# Designing a minibinder for acyl carrier protein

Target, acyl carrier protein from Hyphomicrobiales: MNDVPTVTLDAVREWMIGYVSSTLEIPREVAAPDATFDTYGLDSAEGVIMAGVIEEEFGIEIDPAVFFEDPTINGVAAVVVRLRREQTGG

Starting binder: SSEEEAARRARRRRRIRRIIKAAARVLRRYDRAARAGDGEDAERYLEMLSRLFTELLELLERELARQ

Predicted structure:
């Protein structure tokens, strides 16, 4: 088993804010981590695409349905941290 | 400017690549759900594919129109 870096909730949250801000070309302040994705215009296709990017960035497998079931940066980030721990020990 | 257009085209191509990868992953999940008889999950994944393909077609139309 490889020793993998721990991924923190803050790190995932900040990454997602940056990704959303860059992708939608909106200020980081608009991508509020407690706001639902539709509040600032992240559509369903964007969520599914971002799920794939998250898999590569954090070395996990994540069902894109999470973006519909828990549709905030905080909600998805919590799932990413949990999956990282479960799937990689980090 | 020419640099701005090149950057925009690069972002579009990167997004096309990301959509193709996402579609492949969702299709795999669709196939597993369908084989397992989980019709509700299968239908959800098919809906995701439809939305990904809709955006993919829009981006490809823009890519081809600039040729």
């Amino acid at each position: 088993m490889n020793d993998v870096p721990t991924v923190t909730l803050d790190a995932v949250r900040e990454w997602m804010i940056g990704y959303v801000s860059s992708t939608l070309e909106i200020p980081r302040e608009v991508a509020a981590p407690d706001a639902t994705f539709d509040t600032y215009g992240l559509d369903s296709a964007e969520g599914v695409i971002m799920a794939g990017v998250i898999e590569e960035e954090f070395g996990i497998e994540i069902d894109p349905a999470v973006f519909f079931e828990d549709p905030t940066i905080n909600g998805v980030a919590a799932v990413v941290v949990r999956l990282r721990r479960e799937q990689t020990g980090g | 400017s020419s640099e701005e257009e090149a950057a925009r085209r690069a972002r579009r191509r990167r997004r096309i690549r990301r959509i193709i990868k996402a579609a492949a992953r969702v299709l795999r999940r669709y196939d597993r759900a369908a084989r397992a008889g989980d019709g509700e999950d299968a239908e959800r994944y098919l809906e995701m594919l439809s939305r990904l393909f809709t955006e993919l077609l829009e981006l490809l139309e823009r890519e081809l129109a600039r040729q």

All structures and binding outcomes here are computer predictions, not measurements.

## The middle of the two helices

What does Arg25Tyr + Met48Gln do to the starting binder?

Result: The mutant ranks far worse, and the model cannot place it reliably. Binder Arg25, on helix 1, formed salt bridges with target Glu55 and Glu56, while Met48, on helix 2, nestled against target Val48, Pro64, Ala65 and Phe68. Losing either the charge pairing or the nonpolar packing could be responsible.

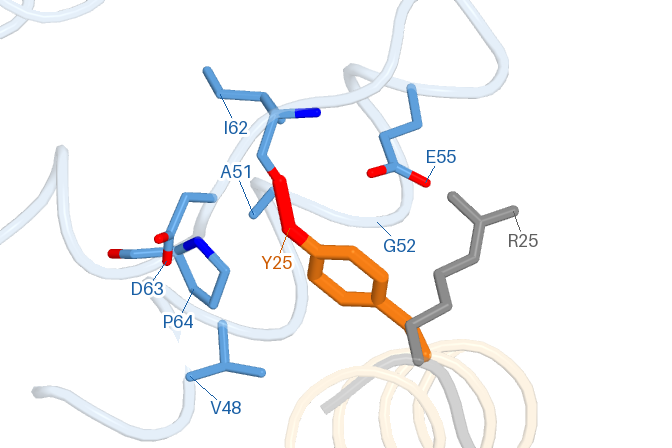
Arg25Tyr near target Glu55 and Pro64, with the old side chain gray, the new one orange and target residues blue. These views use one predicted model apiece and draw its polar contacts as dashes; a bond that most other predictions lack is treated as absent in the text.

How does Asp31Arg + Glu55Phe compare?

Result: It comes out ahead in the prediction and becomes the template, the design carried forward. Binder Glu55 only grazed target Ala45 and Ile49, whereas Phe55 rests against both and against Glu46. Position 31 has no stable contact either way, but both mutations remove negative charge, which may suit this acidic target.

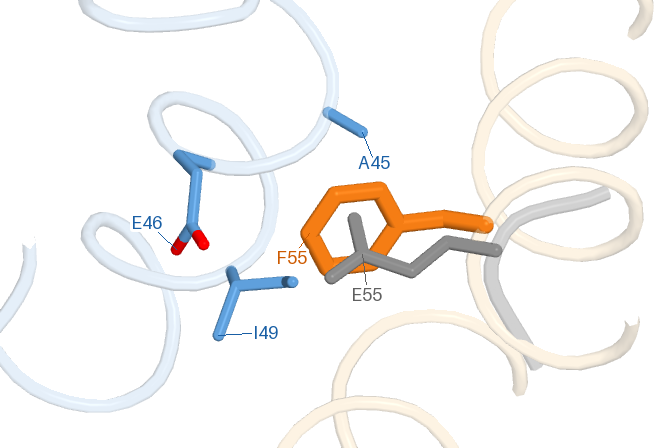
Glu55Phe beside target Ala45, Glu46 and Ile49.

What happens with Arg25Tyr + Arg44Thr?

Result: The pair is expected to hurt badly, and no dependable binding position emerges. Binder Arg25 paired with target Glu55, and Arg44 with target Glu69. Tyr25 is common to both unplaced mutants, which casts suspicion on it without isolating it.

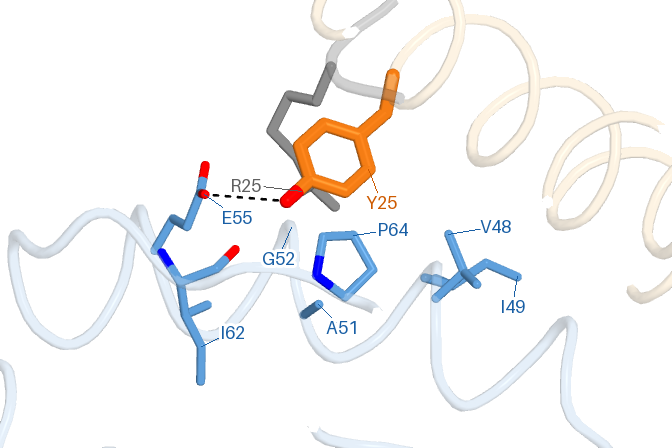
Arg25Tyr near target Gly52 and Glu55.

## Around target Asp63 and Ser44

How does helix 1 respond to Arg18Val + Arg29Asn?

Result: This mutant falls far behind in the prediction. Binder position 18 shifts from target Val53 to Ile49 and Gly52. Asn29 hydrogen-bonds to target Asp63 but gives up arginine's salt bridge there and its packing on Pro64. Binder Arg44 also loses target Glu69, suggesting a wider rearrangement.

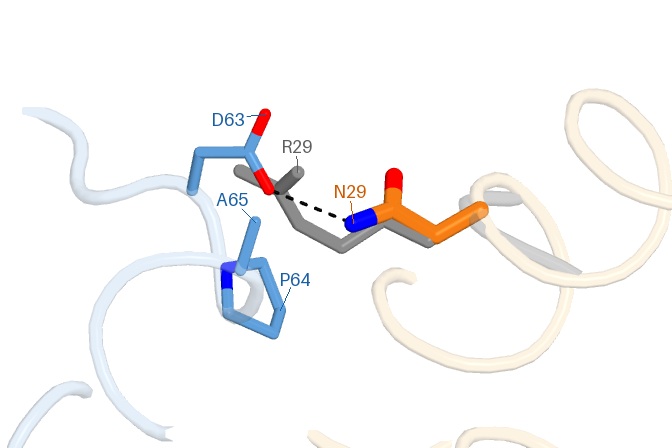
Arg29Asn near target Asp63 and Pro64, with the old binder overlaid on the new pose.

What follows from Arg29Tyr + Arg51Met?

Result: It ranks worse than the template. Binder Tyr29 still lies against target Asp63 and Pro64 and hydrogen-bonds to target Glu55 and the Ile62 backbone, but it cannot form a salt bridge. Binder position 51 trades a hydrogen bond to target Ser44 for packing on Ser44 and Phe68. The new contacts may not repay the lost charge.

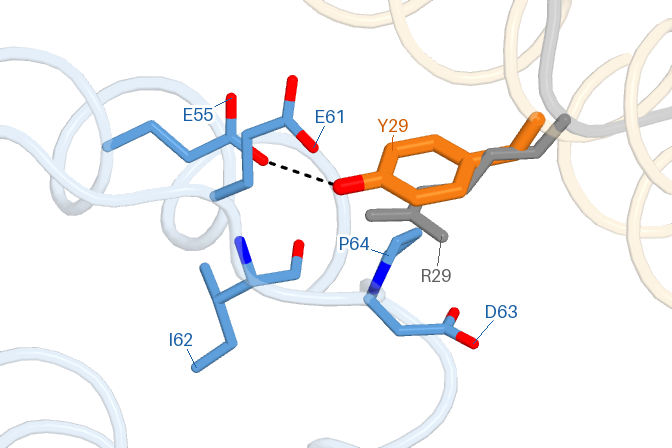
Arg29Tyr among target Glu55, Ile62, Asp63 and Pro64.

How does helix 2 take Met48Trp + Arg51Thr?

Result: The mutant comes out behind in the prediction. Binder Trp48 touches the same target residues as methionine, though its rigid ring may fit less comfortably. The short Thr51 meets target Ala45 in place of the Ser44 hydrogen bond, and binder Arg44 loses its salt bridge to target Glu69.

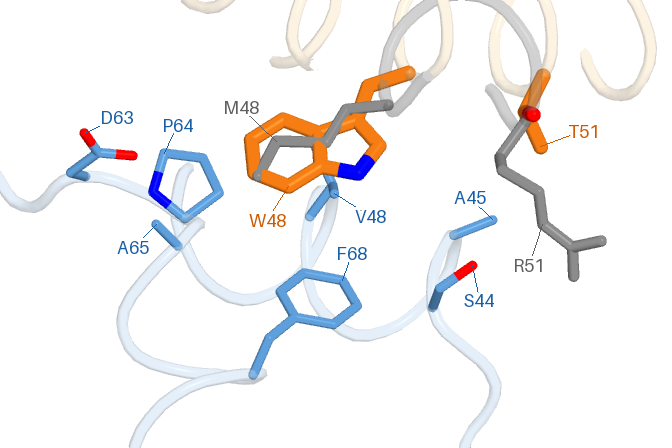
Met48Trp + Arg51Thr near target Ser44, Ala45, Val48 and Phe68.

## Around target Ile49

What is the effect of Arg15Met + Arg51Met?

Result: The pair is expected to help, and both mutations enter the template. Binder position 15 exchanges a salt bridge with target Glu46 for packing on Ile49, while Met51 again lies against target Ser44 and Phe68. Covering these nonpolar side chains plausibly outweighs the lost polar contacts. Met51 also appeared in a mutant that ranked worse, so its own contribution is uncertain.

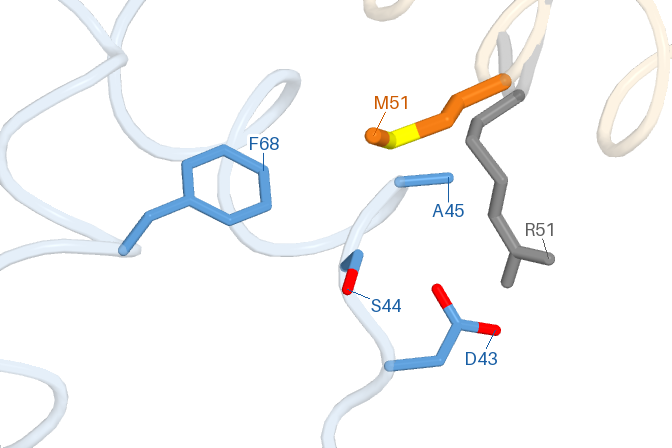
Arg51Met beside target Ser44 and Phe68.

Where does Ala7Tyr + Ile19Thr on helix 1 rank?

Result: It ranks better and becomes the template. Binder Tyr7 only brushes target Glu25, and Thr19 touches target Ile49 as isoleucine did, so their own contacts explain little. The gain may come indirectly from binder Arg11, which now hydrogen-bonds to the backbone of target Ser22 and Thr23 and lies along Glu25.

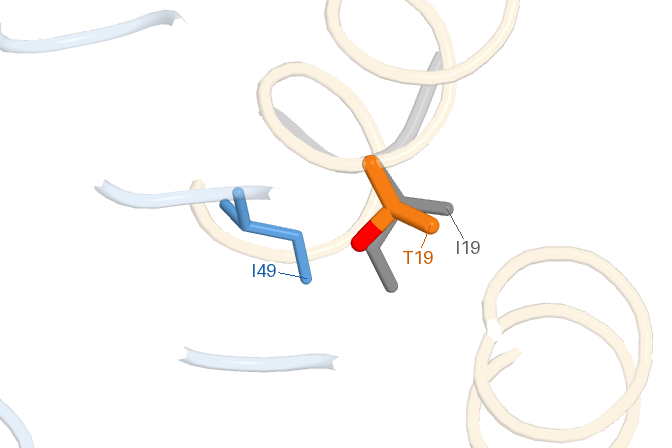
Ile19Thr beside target Ile49.

What do the neighboring mutations Arg25Asp + Val26Asn do?

Result: They put the mutant far behind in the prediction, with no trustworthy pose. In the template's arrangement, binder Asp25 would face target Glu55 and Glu56, probably turning attraction into repulsion. Asn26 also puts a polar group where valine lightly touched target Val48 and Pro64.

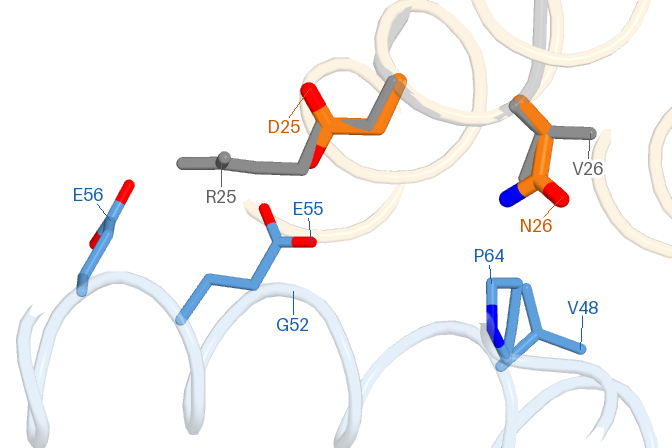
Arg25Asp + Val26Asn, overlaid on the template's pose, near target Val48, Glu55, Glu56 and Pro64.

How does Arg18Leu + Phe55Lys fare?

Result: It ranks about level, and the template stays. Binder Leu18 keeps arginine's contact with target Val53. Lys55 still touches target Ala45 and, though it leaves Ile49, forms salt bridges with Asp43 and Glu46. This site seems to accept either packing or charge pairing.

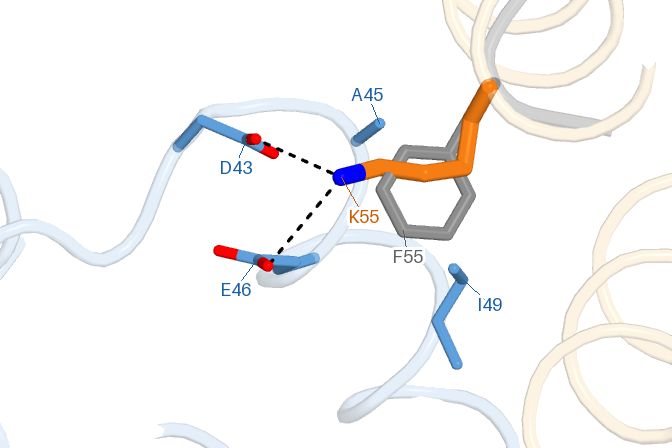
Phe55Lys among target Asp43, Ala45, Glu46 and Ile49.

## Between target Asp63 and Glu25

What comes of Arg29Asn + Tyr45Val?

Result: The prediction places it far behind. Binder Arg29 hydrogen-bonded to the target Ile62 backbone and lay against Asp63 and Pro64, while Tyr45 hydrogen-bonded to Asp63. Neither shorter replacement holds a contact. Binder Met48 also loses target Val48 and Phe68, so this rim may steady the central packing.

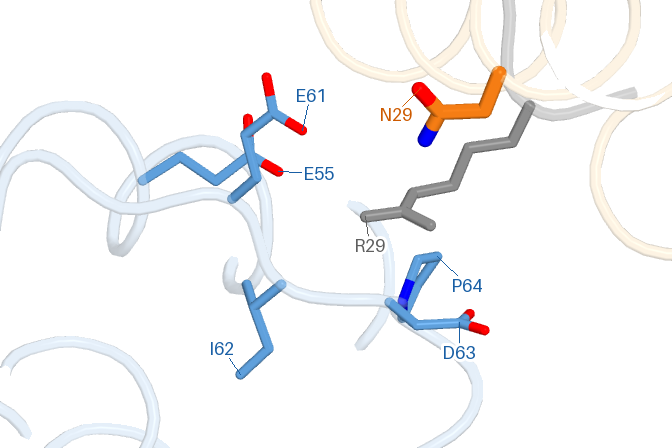
Arg29Asn near target Ile62, Asp63 and Pro64.

What about Tyr7Glu + Ala22Asp on helix 1?

Result: These mutations are expected to hurt severely. Binder Asp22 touches target Ile49 as alanine did, but a charge is probably costly against that nonpolar side chain. Glu7 loses tyrosine's light contact with target Glu25 and may repel it. Binder Arg11's hydrogen bonds to the target backbone also disappear.

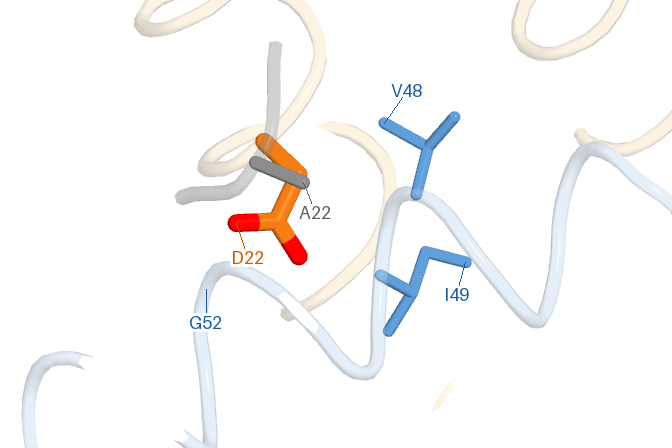
Ala22Asp near target Val48, Ile49 and Gly52.

How does Arg11Phe + Arg25Leu compare with the template?

Result: The mutant ranks worse. Binder Phe11 rests on target Thr23 but loses the backbone hydrogen bonds and the Glu25 salt bridge. Leu25 still touches target Glu55, without the salt bridges to Glu55 and Glu56. Packing alone appears an incomplete substitute for these arginines.

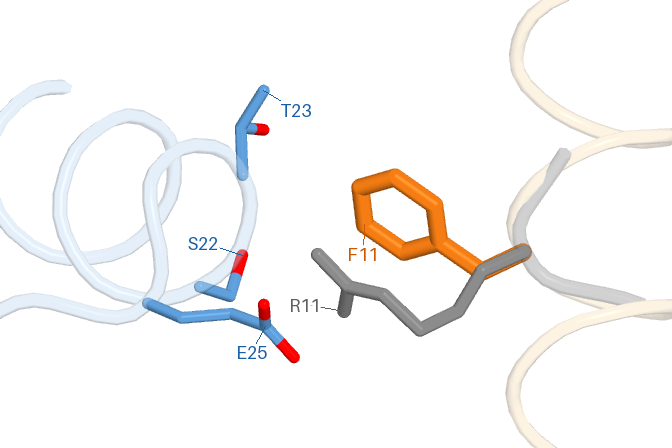
Arg11Phe beside target Ser22, Thr23 and Glu25.

What does Arg11Gln + Arg18Gln bring?

Result: It comes out behind in the prediction. Binder Gln18 preserves the contact with target Val53, but Gln11 no longer holds target Ser22, Thr23 or Glu25. Position 11 is the likelier cause, since position 18 also lost its charge in a mutant that ranked level.

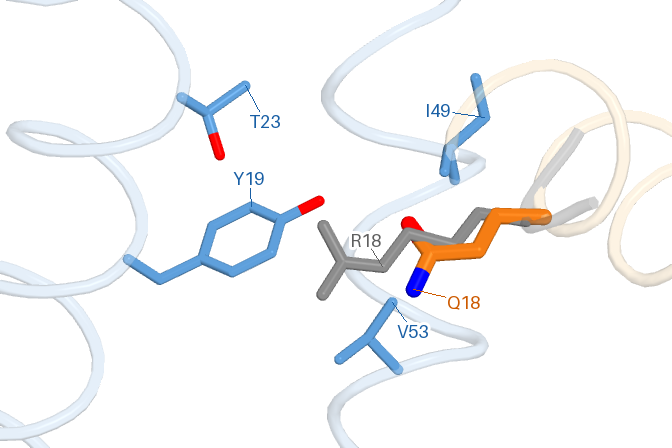
Arg18Gln near target Ile49 and Val53.

How does the binder respond to Arg11Ser + Arg29Asn?

Result: The combination is expected to hurt. Binder Ser11 makes no lasting contact, and Asn29 merely skims target Pro64, losing Ile62 and Asp63. Both side chains are probably too short to replace arginine at these edges.

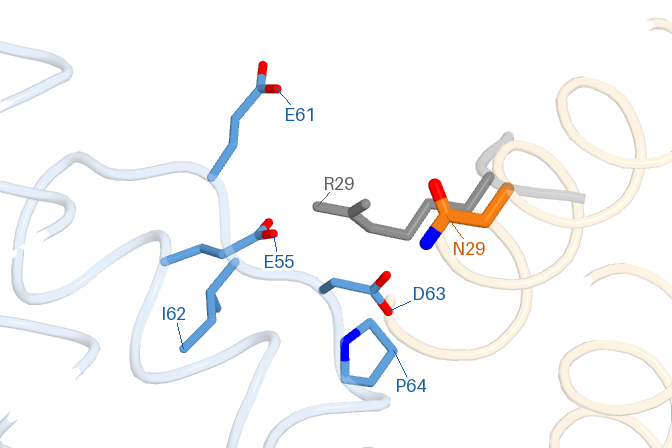
Arg29Asn near target Asp63 and Pro64.

What is the outcome of Arg11Lys + Glu61Ala?

Result: The prediction is essentially unchanged, so the template stands. Binder Lys11 retains the hydrogen bonds to the target Ser22 and Thr23 backbone and the salt bridge with Glu25, suggesting that length and positive charge are what count. Binder position 61, on helix 2, has no stable contact before or after.

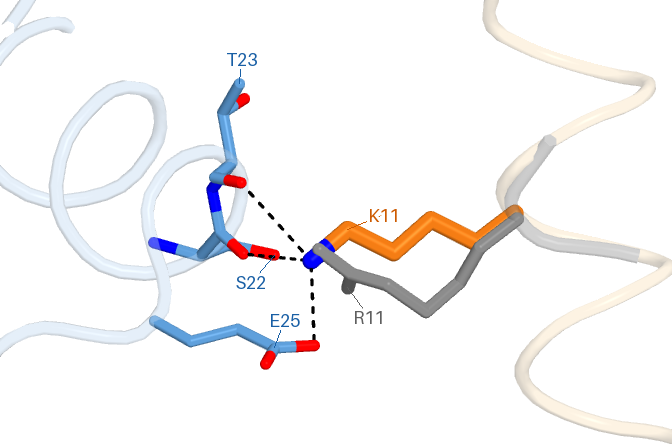
Arg11Lys beside target Ser22, Thr23 and Glu25.

## What this target wants from a binder

The best design carries Ala7Tyr + Arg15Met + Ile19Thr + Asp31Arg + Arg51Met + Glu55Phe. It ranks far better than the start, with a confidently modelled interface.

Final binder: SSEEEAYRRARRRRMIRRTIKAAARVLRRYRRAARAGDGEDAERYLEMLSMLFTFLLELLERELARQ

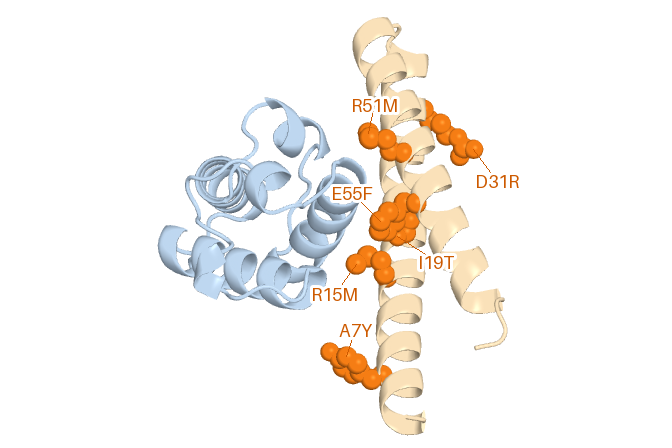
The final complex, with the target pale blue, the binder pale orange and side chains that differ from the start as orange spheres.

The predictions favor an uncharged center ringed by positive charge, although paired mutations leave individual contributions uncertain. Binder Met15, Thr19, Ala22, Leu52 and Phe55 gather around target Ile49, while Met48 and Met51 cover the patch around target Phe68. Position 55 also appears to accept lysine, and position 18, over target Val53, leucine.

At the rim, the predictions favor long, positive binder side chains: arginine or lysine at 11 for the target's Ser22 to Glu25 stretch, Arg25 for target Glu55 and Glu56, and Arg29 for target Ile62 to Pro64. Binder Arg44 and Tyr45 complete that edge at target Glu69 and Asp63.

The changes to avoid, by these predictions, are acidic residues at binder positions 7, 22 and 25, neutral replacements at 11, 25 and 29, shortening Arg44 or Tyr45, and exchanging Met48 for glutamine or tryptophan.